Fitting a minibinder to a MaoC-like protein

A protein surface built from aromatic rings, a methionine and small residues such as glycine and alanine offers few charges to pair with. A binder has to match its shape closely enough to displace water, while giving a hydrogen bond partner to any backbone groups it covers. That was the problem posed by a largely helical site on a bacterial MaoC-like domain-containing protein.

Target sequence: MGGLVSQLYFEDFTLGDRFRSPSKTLTDAHFLFFAGMTGDAHPIHYDDEYGRKTRFGQRLAHGLLLTSLTAVGASTLGPLIEDSIVAFVEQSSRFVAPAFIGDTILPEHEVTALERKRSAGLVTLRVTLTNQRRELVLEGQHRYLIAYRPAA

Starting minibinder, 77 residues: SSFLELTPQDKQKMHQELGPEDMQGLQDVMQEGMKLVKEGDKKKFFKLAKSFREKILKKFGQEMVFILAAYILNNWN

Predicted complex (target, then binder):
């Protein structure tokens, strides 16, 4: 069962289109499950006493946990391309500022390039994570192959 | 597969390779893990997580470990 909403195909995208995810507060569960499942269990990510003694003063989020929050599937765009997404081709993340346990993160995606290919279109999105103080935490790029609209 | 996002191909691999027992084990780990997180028992939590991760690695390989990590991050409550 494709999306329960009208689907977007490559032709439906316009440069500058913006999509937001619901904000997410970084909790102990995020930190512990990420550390446990990946095996990246440096104490700066899970031990409050350790974090307090660092120059950051508190537990630091994994960079790749932050990258995982840029998933388009969690944004307002995700349901709209459920039927049309062909492939997630490329992503990048630049870690601009640290994020800490308790921070509230707001992800946003913006269409910055549209390129037709033989069988699908390539959509490039700039992605940002900002915190509750409107500081940029992460800036990155996602590139997806999105199907062309089927013939009617 | 991408740890960042659970793709349709990742979902298909899960459905093809995981049987009912494996899916039940995944649900059990998520529920017990959340309980241990709420209780603040980090030592028991990491023991549980390591045991599960090693089992998945042995039975299915590294790619499935990444797929299930993405699944947990997208589906936990």
């Amino acid at each position: 069962m494709g999306g329960l909403v009208s689907q977007l195909y490559f032709e439906d995208f316009t440069l500058g289109d913006r999509f937001r995810s619901p904000s997410k507060t970084l909790t102990d569960a995020h930190f512990l499950f990420f550390a446990g499942m990946t095996g990246d269990a440096h104490p700066i990510h899970y031990d409050d006493e350790y974090g307090r003694k660092t120059r950051f003063g508190q537990r630091l989020a994994h960079g790749l946990l932050l990258t995982s929050l840029t998933a388009v599937g969690a944004s307002t765009l995700g349901p709209l391309i459920e039927d049309s997404i062909v492939a997630f081709v490329e992503q990048s993340s630049r870690f601009v500022a640290p994020a800490f346990i308790g921070d509230t993160i707001l992800p946003e995606h913006e269409v910055t390039a549209l390129e037709r290919k033989r069988s699908a279109g390539l959509v490039t999105l700039r992605v940002t994570l900002t915190n509750q103080r409107r500081e940029l935490v992460l800036e990155g790029q996602h590139r997806y192959l999105i199907a062309y609209r089927p013939a009617a | 597969s991408s740890f960042l996002e659970l793709t349709p191909q990742d979902k298909q691999k899960m459905h093809q390779e995981l049987g009912p027992e494996d899916m039940q084990g995944l649900q059990d780990v998520m529920q017990e893990g959340m309980k241990l997180v709420k209780e603040g028992d980090k030592k028991k939590f990491f023991k549980l997580a390591k045991s599960f991760r090693e089992k998945i690695l042995k039975k299915f390989g590294q790619e499935m470990v990444f797929i299930l990590a993405a699944y947990i991050l997208n589906n936990w409550n």

All structures here were modelled, so every effect on binding is a prediction rather than a measurement. Each variant was made from, and compared with, the best design up to that point, called the template. The starting binder met the target through its N-terminal loop, its second, third and fourth helices, and its short tail.

F3D, in the binder's N-terminal loop, was predicted to impair binding severely. Phe3 had rested against the target's Phe34, and with aspartate there the binder could not be placed reliably. Putting a charge beside an aromatic ring probably cost a nonpolar contact that the starting design relied on.

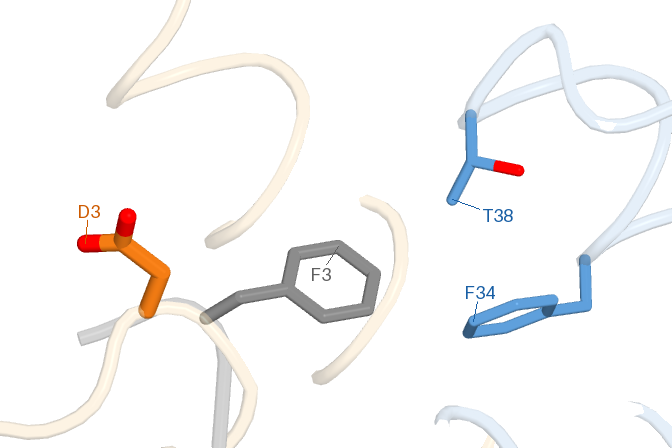
F3D near target Phe34 and Thr38, with the old side chain in gray, the new one in orange and target residues in blue. Dashes in these pictures mark polar contacts in a single prediction; the text follows the consensus of the predictions, so the two can differ.

With F3M at the same position, predicted affinity was also much lower, and no dependable binding arrangement emerged. Methionine is nonpolar but flexible, so greasiness alone was apparently not enough. In this template, the flat ring lying against target Phe34 seems to have mattered.

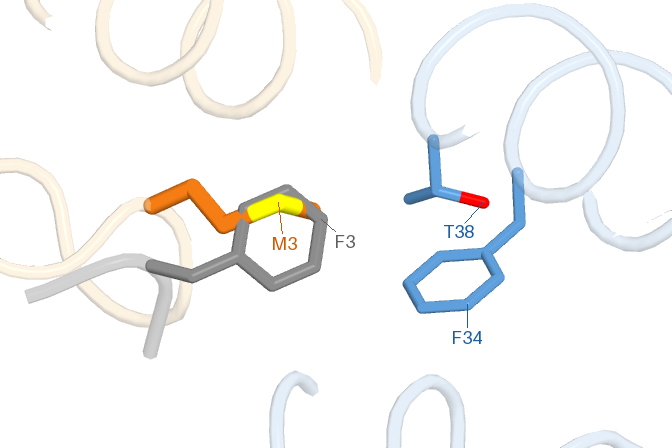
F3M beside target Phe34 and Thr38.

The modelled interface deteriorated sharply with L73Y, in the fourth helix. The binder's Leu73 had also touched target Phe34, whereas the variant had no clear position on the target. Tyrosine is larger and more rigid than leucine and carries a hydroxyl that needs a partner, and either feature could have been a poor fit here.

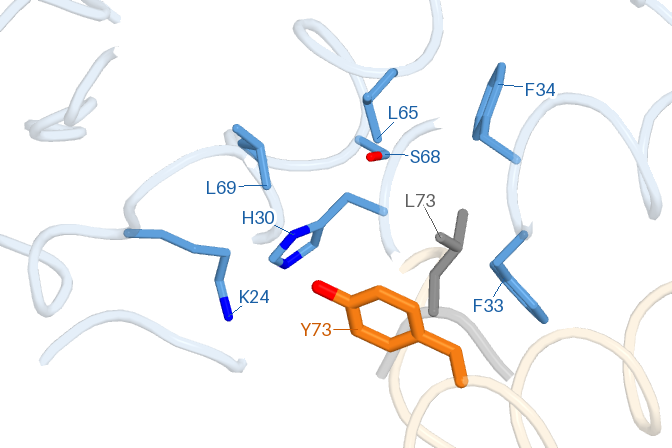
L73Y among target residues including His30, Phe33, Phe34 and Leu65.

M30W, in the second helix, was predicted to diminish binding. The binder's Met30 had only grazed target Phe33, yet the tryptophan variant could not be docked with confidence. So light a contact does not explain the loss, although the bulky indole may have crowded its neighbours.

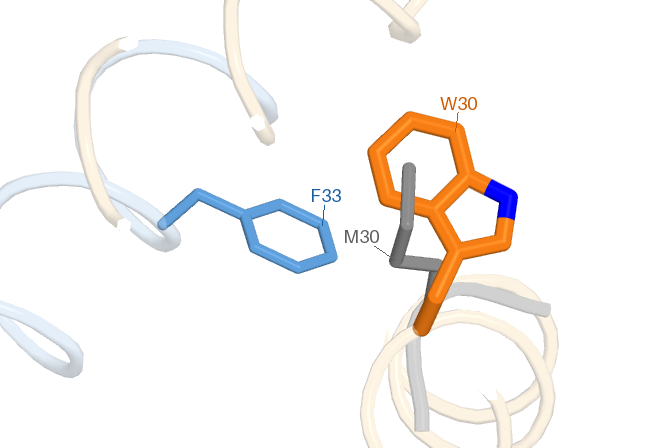
M30W next to target Phe33.

Predicted affinity fell steeply with R53H, in the third helix. The binder's Arg53 had formed a hydrogen bond to the backbone of target Gly36, and with histidine the placement of the binder became uncertain. Glycine leaves its backbone accessible to a long donor such as arginine, and histidine was probably too short to reach it.

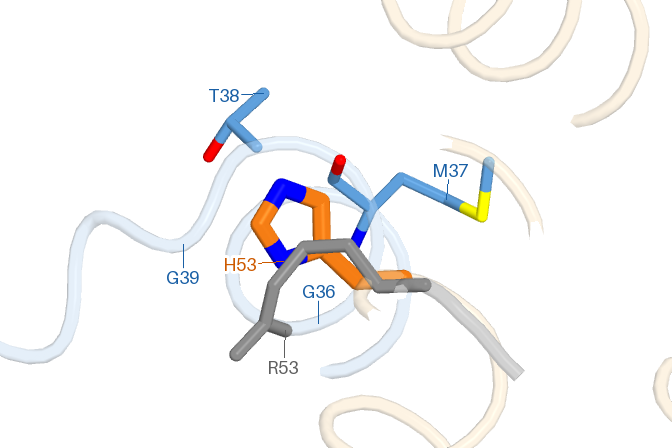
R53H by target Gly36, Met37, Thr38 and Gly39.

A49L, also in the third helix, left predicted affinity about the same. Alanine had touched target Gly36, while leucine reached Phe33 and Met37 as well. There was evidently room for a larger side chain, but the added contacts brought no net gain, and the template kept Ala49.

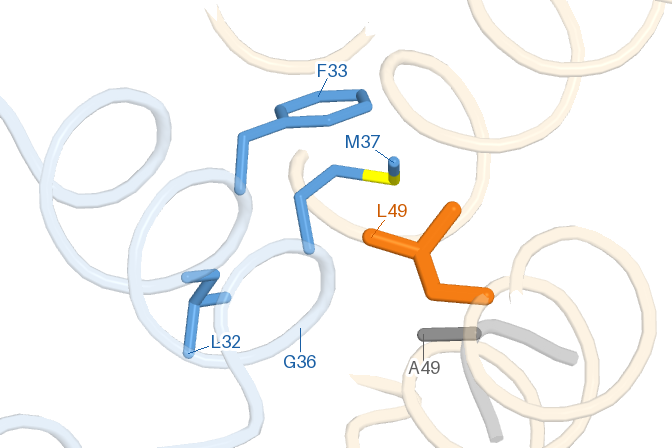
A49L facing target Leu32, Phe33, Gly36 and Met37.

M30I was predicted to impair binding. As with tryptophan, replacing the methionine that brushed target Phe33 left no trustworthy model of the complex. Since both a bulky ring and a compact branched side chain did worse, methionine's unbranched flexibility may suit this spot, perhaps through packing within the binder itself.

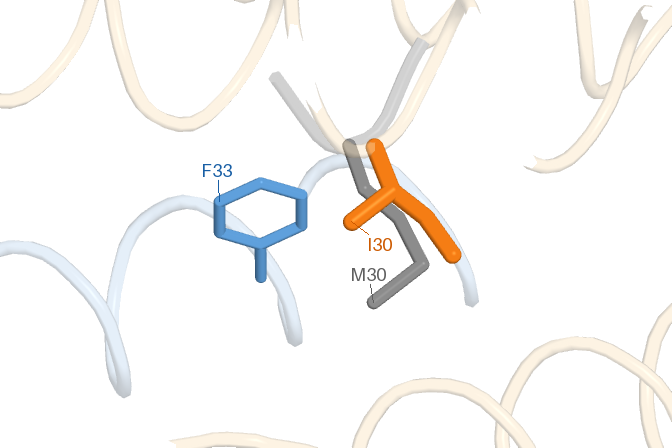
M30I next to target Phe33.

F46W, in the third helix, made the modelled interface much worse. The binder's Phe46 had nestled among target Leu32, Ala35, Gly36 and Tyr46, and the tryptophan variant found no convincing fit. Both side chains are aromatic, which suggests that the larger indole did not match the space available.

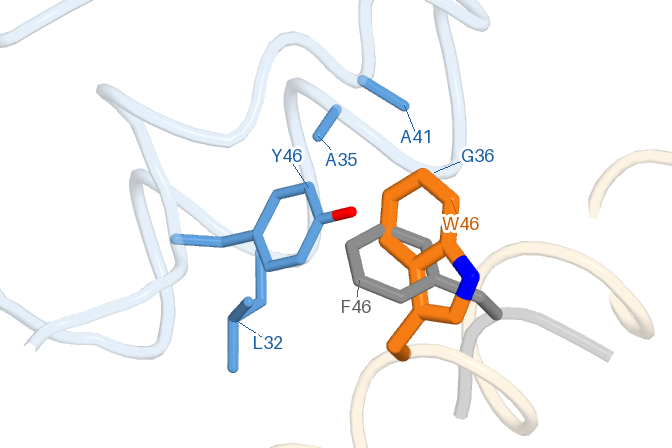
F46W among target Leu32, Ala35, Gly36, Ala41 and Tyr46.

With V37K, in the second helix, predicted affinity was lower. The binder's Val37 had sat against target Asp28, Ala29, Leu32 and Phe33. Lysine could in principle pair with the aspartate, but no reliable complex was obtained. A long, charged side chain probably suited this mostly nonpolar patch less well than compact valine.

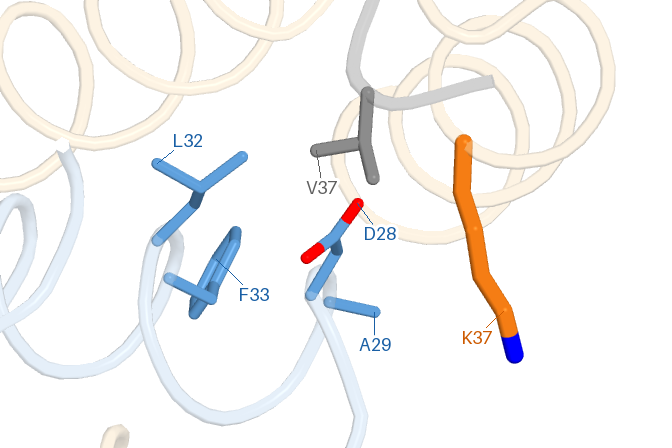
V37K near target Asp28, Ala29, Leu32 and Phe33.

V37R was predicted to diminish binding greatly. Valine's contacts with the same patch again gave way to an uncertain placement. Arginine brings the same charge as lysine on a larger end group, and together the variants suggest that a nearby acid is not reason enough to put a base at a closely packed position.

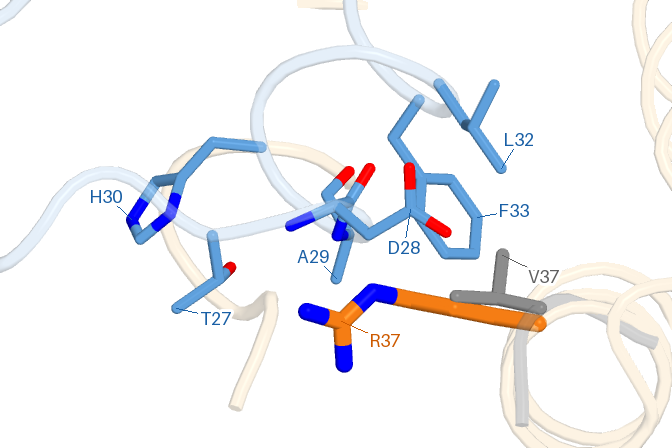
V37R, laid onto the earlier design's pose, near target residues including Asp28, Ala29, Leu32 and Phe33.

V29F, in the second helix, was predicted to boost binding greatly. Val29 had made no steady contact with the target, but phenylalanine reached target Phe33 and Met37, and the binder's Phe46 gained a contact with target Ala41. An aromatic ring packs well against both another ring and a methionine sulfur, so it probably filled a nonpolar gap that valine was too short to span. This variant became the template.

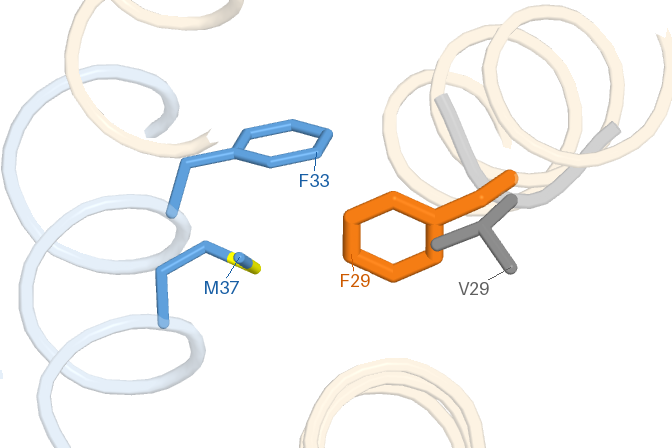
V29F beside target Phe33 and Met37.

On the new template, F3Y made little difference to predicted affinity. The binder's Phe3 had been touching target Phe34 and Leu64, whereas tyrosine lay against Thr38. Keeping a ring may have helped, or Phe29 may have made the interface less dependent on this loop position than it was at the start. The mutation was not carried forward.

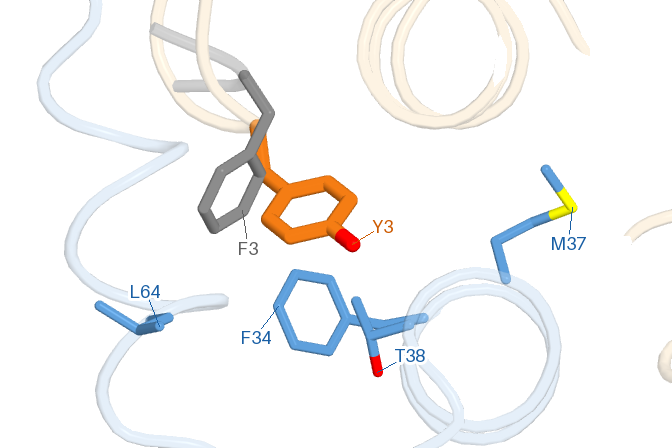
F3Y among target Phe34, Met37, Thr38 and Leu64.

The modelled interface held roughly level with L4D, in the N-terminal loop. Leucine had contacted target Thr67, Ser68 and Gln91, while aspartate had no steady partner. The binder's Pro8 gained contact with target Glu82, and its Leu73 with target His30. Binder Glu5 lost its hydrogen bond to target Tyr144, but binder Lys42 no longer sat near the like charge of target Arg59. These shifts may have cancelled out, and Leu4 stayed.

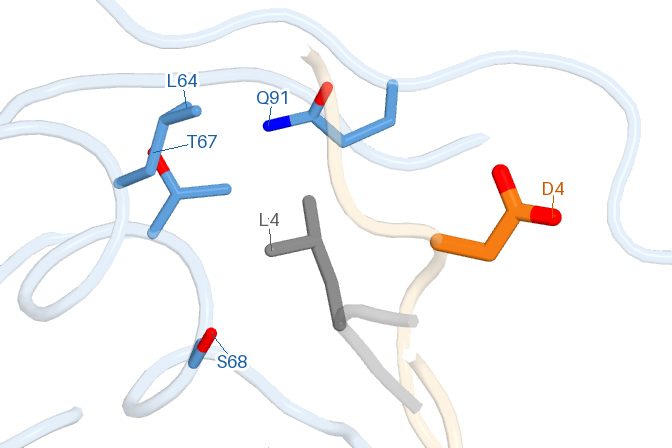
L4D near target Leu64, Thr67, Ser68 and Gln91.

Predicted affinity was higher with E5S, in the same loop. Glutamate had touched target Ala71 and Phe88 and made hydrogen bonds to Tyr144 and the Val72 backbone. Serine kept the Phe88 contact, and its own backbone bonded to the backbones of target Val72 and Gly73. New backbone hydrogen bonds also joined binder Leu6 to target Gly73 and binder Phe3 to target Gln91.

In exchange, Phe3 left target Phe34, and binder Leu4 traded target Thr67 and Gln91 for Leu64. The smaller side chain probably let the loop settle close enough to pair main chain with main chain. E5S joined V29F in the template.

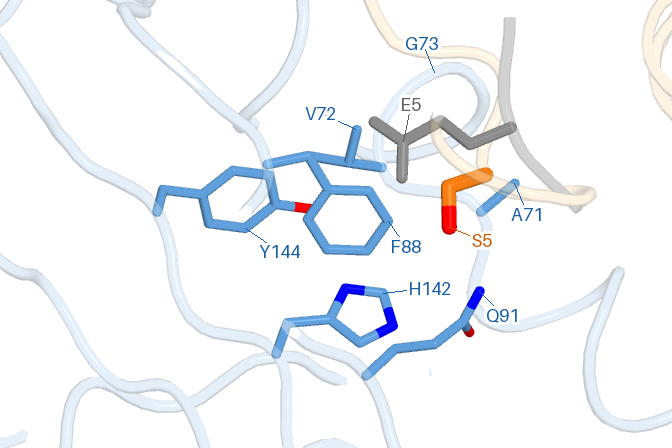
E5S with target residues including Val72, Gly73, Phe88 and Tyr144.

L68M, in the fourth helix, was predicted to leave binding essentially unchanged. Leucine and methionine both only skimmed target Met37, and binder Leu6 lost a packing contact with target Gly73. Exchanging similarly sized nonpolar residues at the fringe of the interface apparently mattered little, and the template remained as it was.

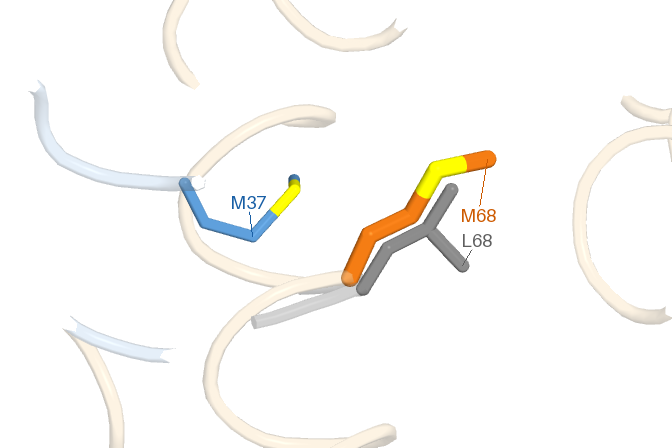
L68M next to target Met37.

The modelled interface deteriorated with F46I. Isoleucine kept contact with target Leu32, Ala35 and Tyr46 but missed Gly36 and Ala41. Elsewhere, binder Phe29 lost target Met37, binder Thr7 lost target Val72, and the backbone bond between binder Ser5 and target Gly73 disappeared. Binder Lys42 gained a salt bridge to target Asp48 and a hydrogen bond to the target's Tyr46 backbone, and binder Gln9 met target Ile85, but these did not compensate. Taken with the tryptophan result, this suggests that phenylalanine's size and flat shape closely matched the site.

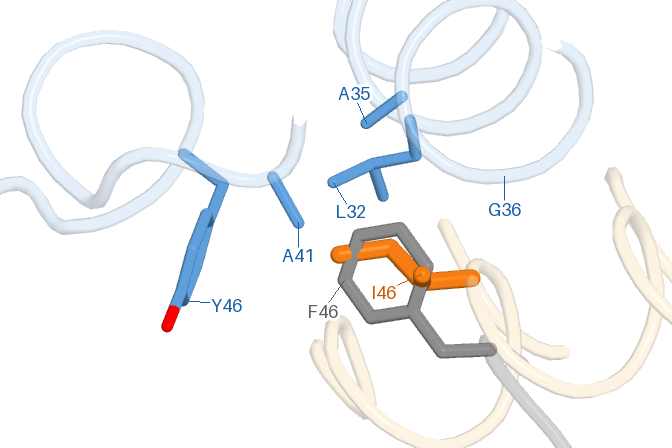
F46I among target Leu32, Ala35, Gly36, Ala41 and Tyr46.

With W76L, in the binder's tail, predicted affinity hardly moved. Leucine touched target Ala29, His30 and Phe33, just as tryptophan had. A smaller nonpolar side chain therefore seemed sufficient to cover this patch, but it offered no advantage and Trp76 was retained.

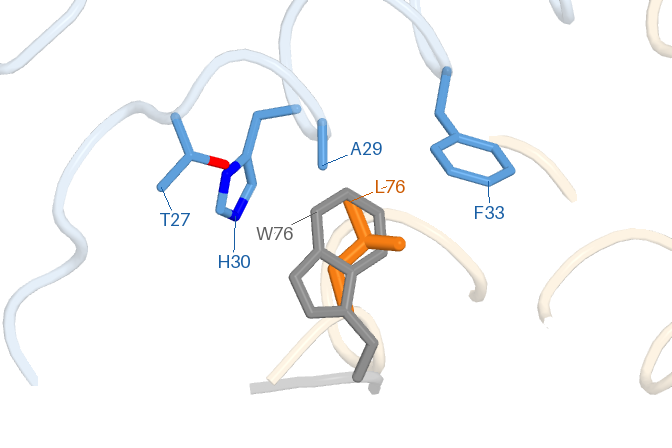
W76L near target Thr27, Ala29, His30 and Phe33.

F3N had no clear effect on predicted binding. Phe3 had touched target Leu64 and made a backbone hydrogen bond to Gln91, while asparagine made no lasting contact. Binder Leu73 gained target Leu69, and binder Leu6 and Thr7 lost their packing against target Gly73 and Val72, respectively. In contrast to the starting design, a template with Phe29 and Ser5 could apparently do without the ring at position 3. The mutation was not kept.

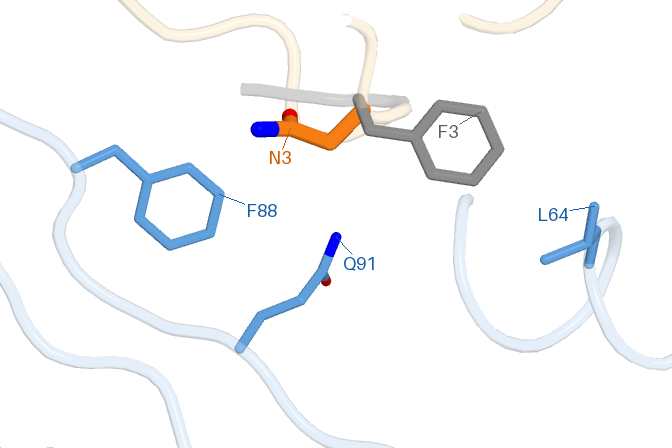
F3N near target Leu64, Phe88 and Gln91.

The best design overall was E5S/V29F, with a predicted affinity far higher than that of the starting binder and a confidently modelled interface.

Final sequence: SSFLSLTPQDKQKMHQELGPEDMQGLQDFMQEGMKLVKEGDKKKFFKLAKSFREKILKKFGQEMVFILAAYILNNWN

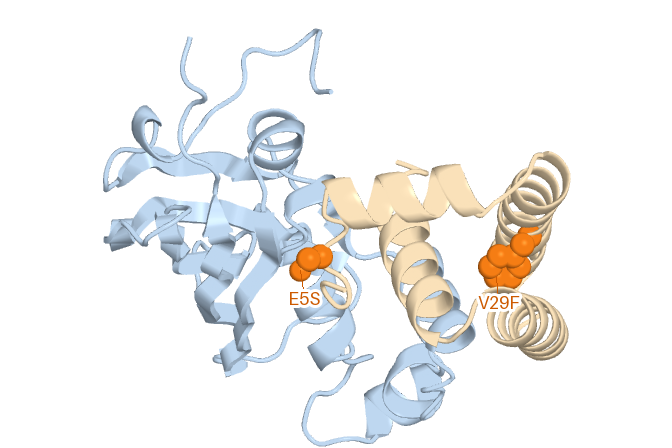
The final complex, with the target in pale blue, the binder in pale orange and the side chains changed by E5S/V29F as orange spheres.

The predictions favor a binder that covers the target helix bearing Leu32, Phe33, Phe34 and Met37 with well-fitted nonpolar side chains. On the binder, that means phenylalanine at position 29 to reach target Phe33 and Met37, phenylalanine at 46 in preference to tryptophan or isoleucine, compact valine at 37 and leucine at 73. Methionine was preferred at 30, although its contacts do not show why. Binder Phe45, Phe52 and Ile72 also lay against this helix but were not varied.

The favored polar contacts mainly involve the target's backbone: a long donor, arginine, at binder position 53 for target Gly36, and a small residue, serine, at 5, where the loop pairs with target Val72 and Gly73. Binder positions 4, 49, 68 and 76 tolerated the mutations tried without benefiting, while position 3 was sensitive in the starting design and accepted other replacements in later templates. The models argue against long basic side chains at 37, tyrosine at 73, histidine at 53, and tryptophan or isoleucine at either 30 or 46.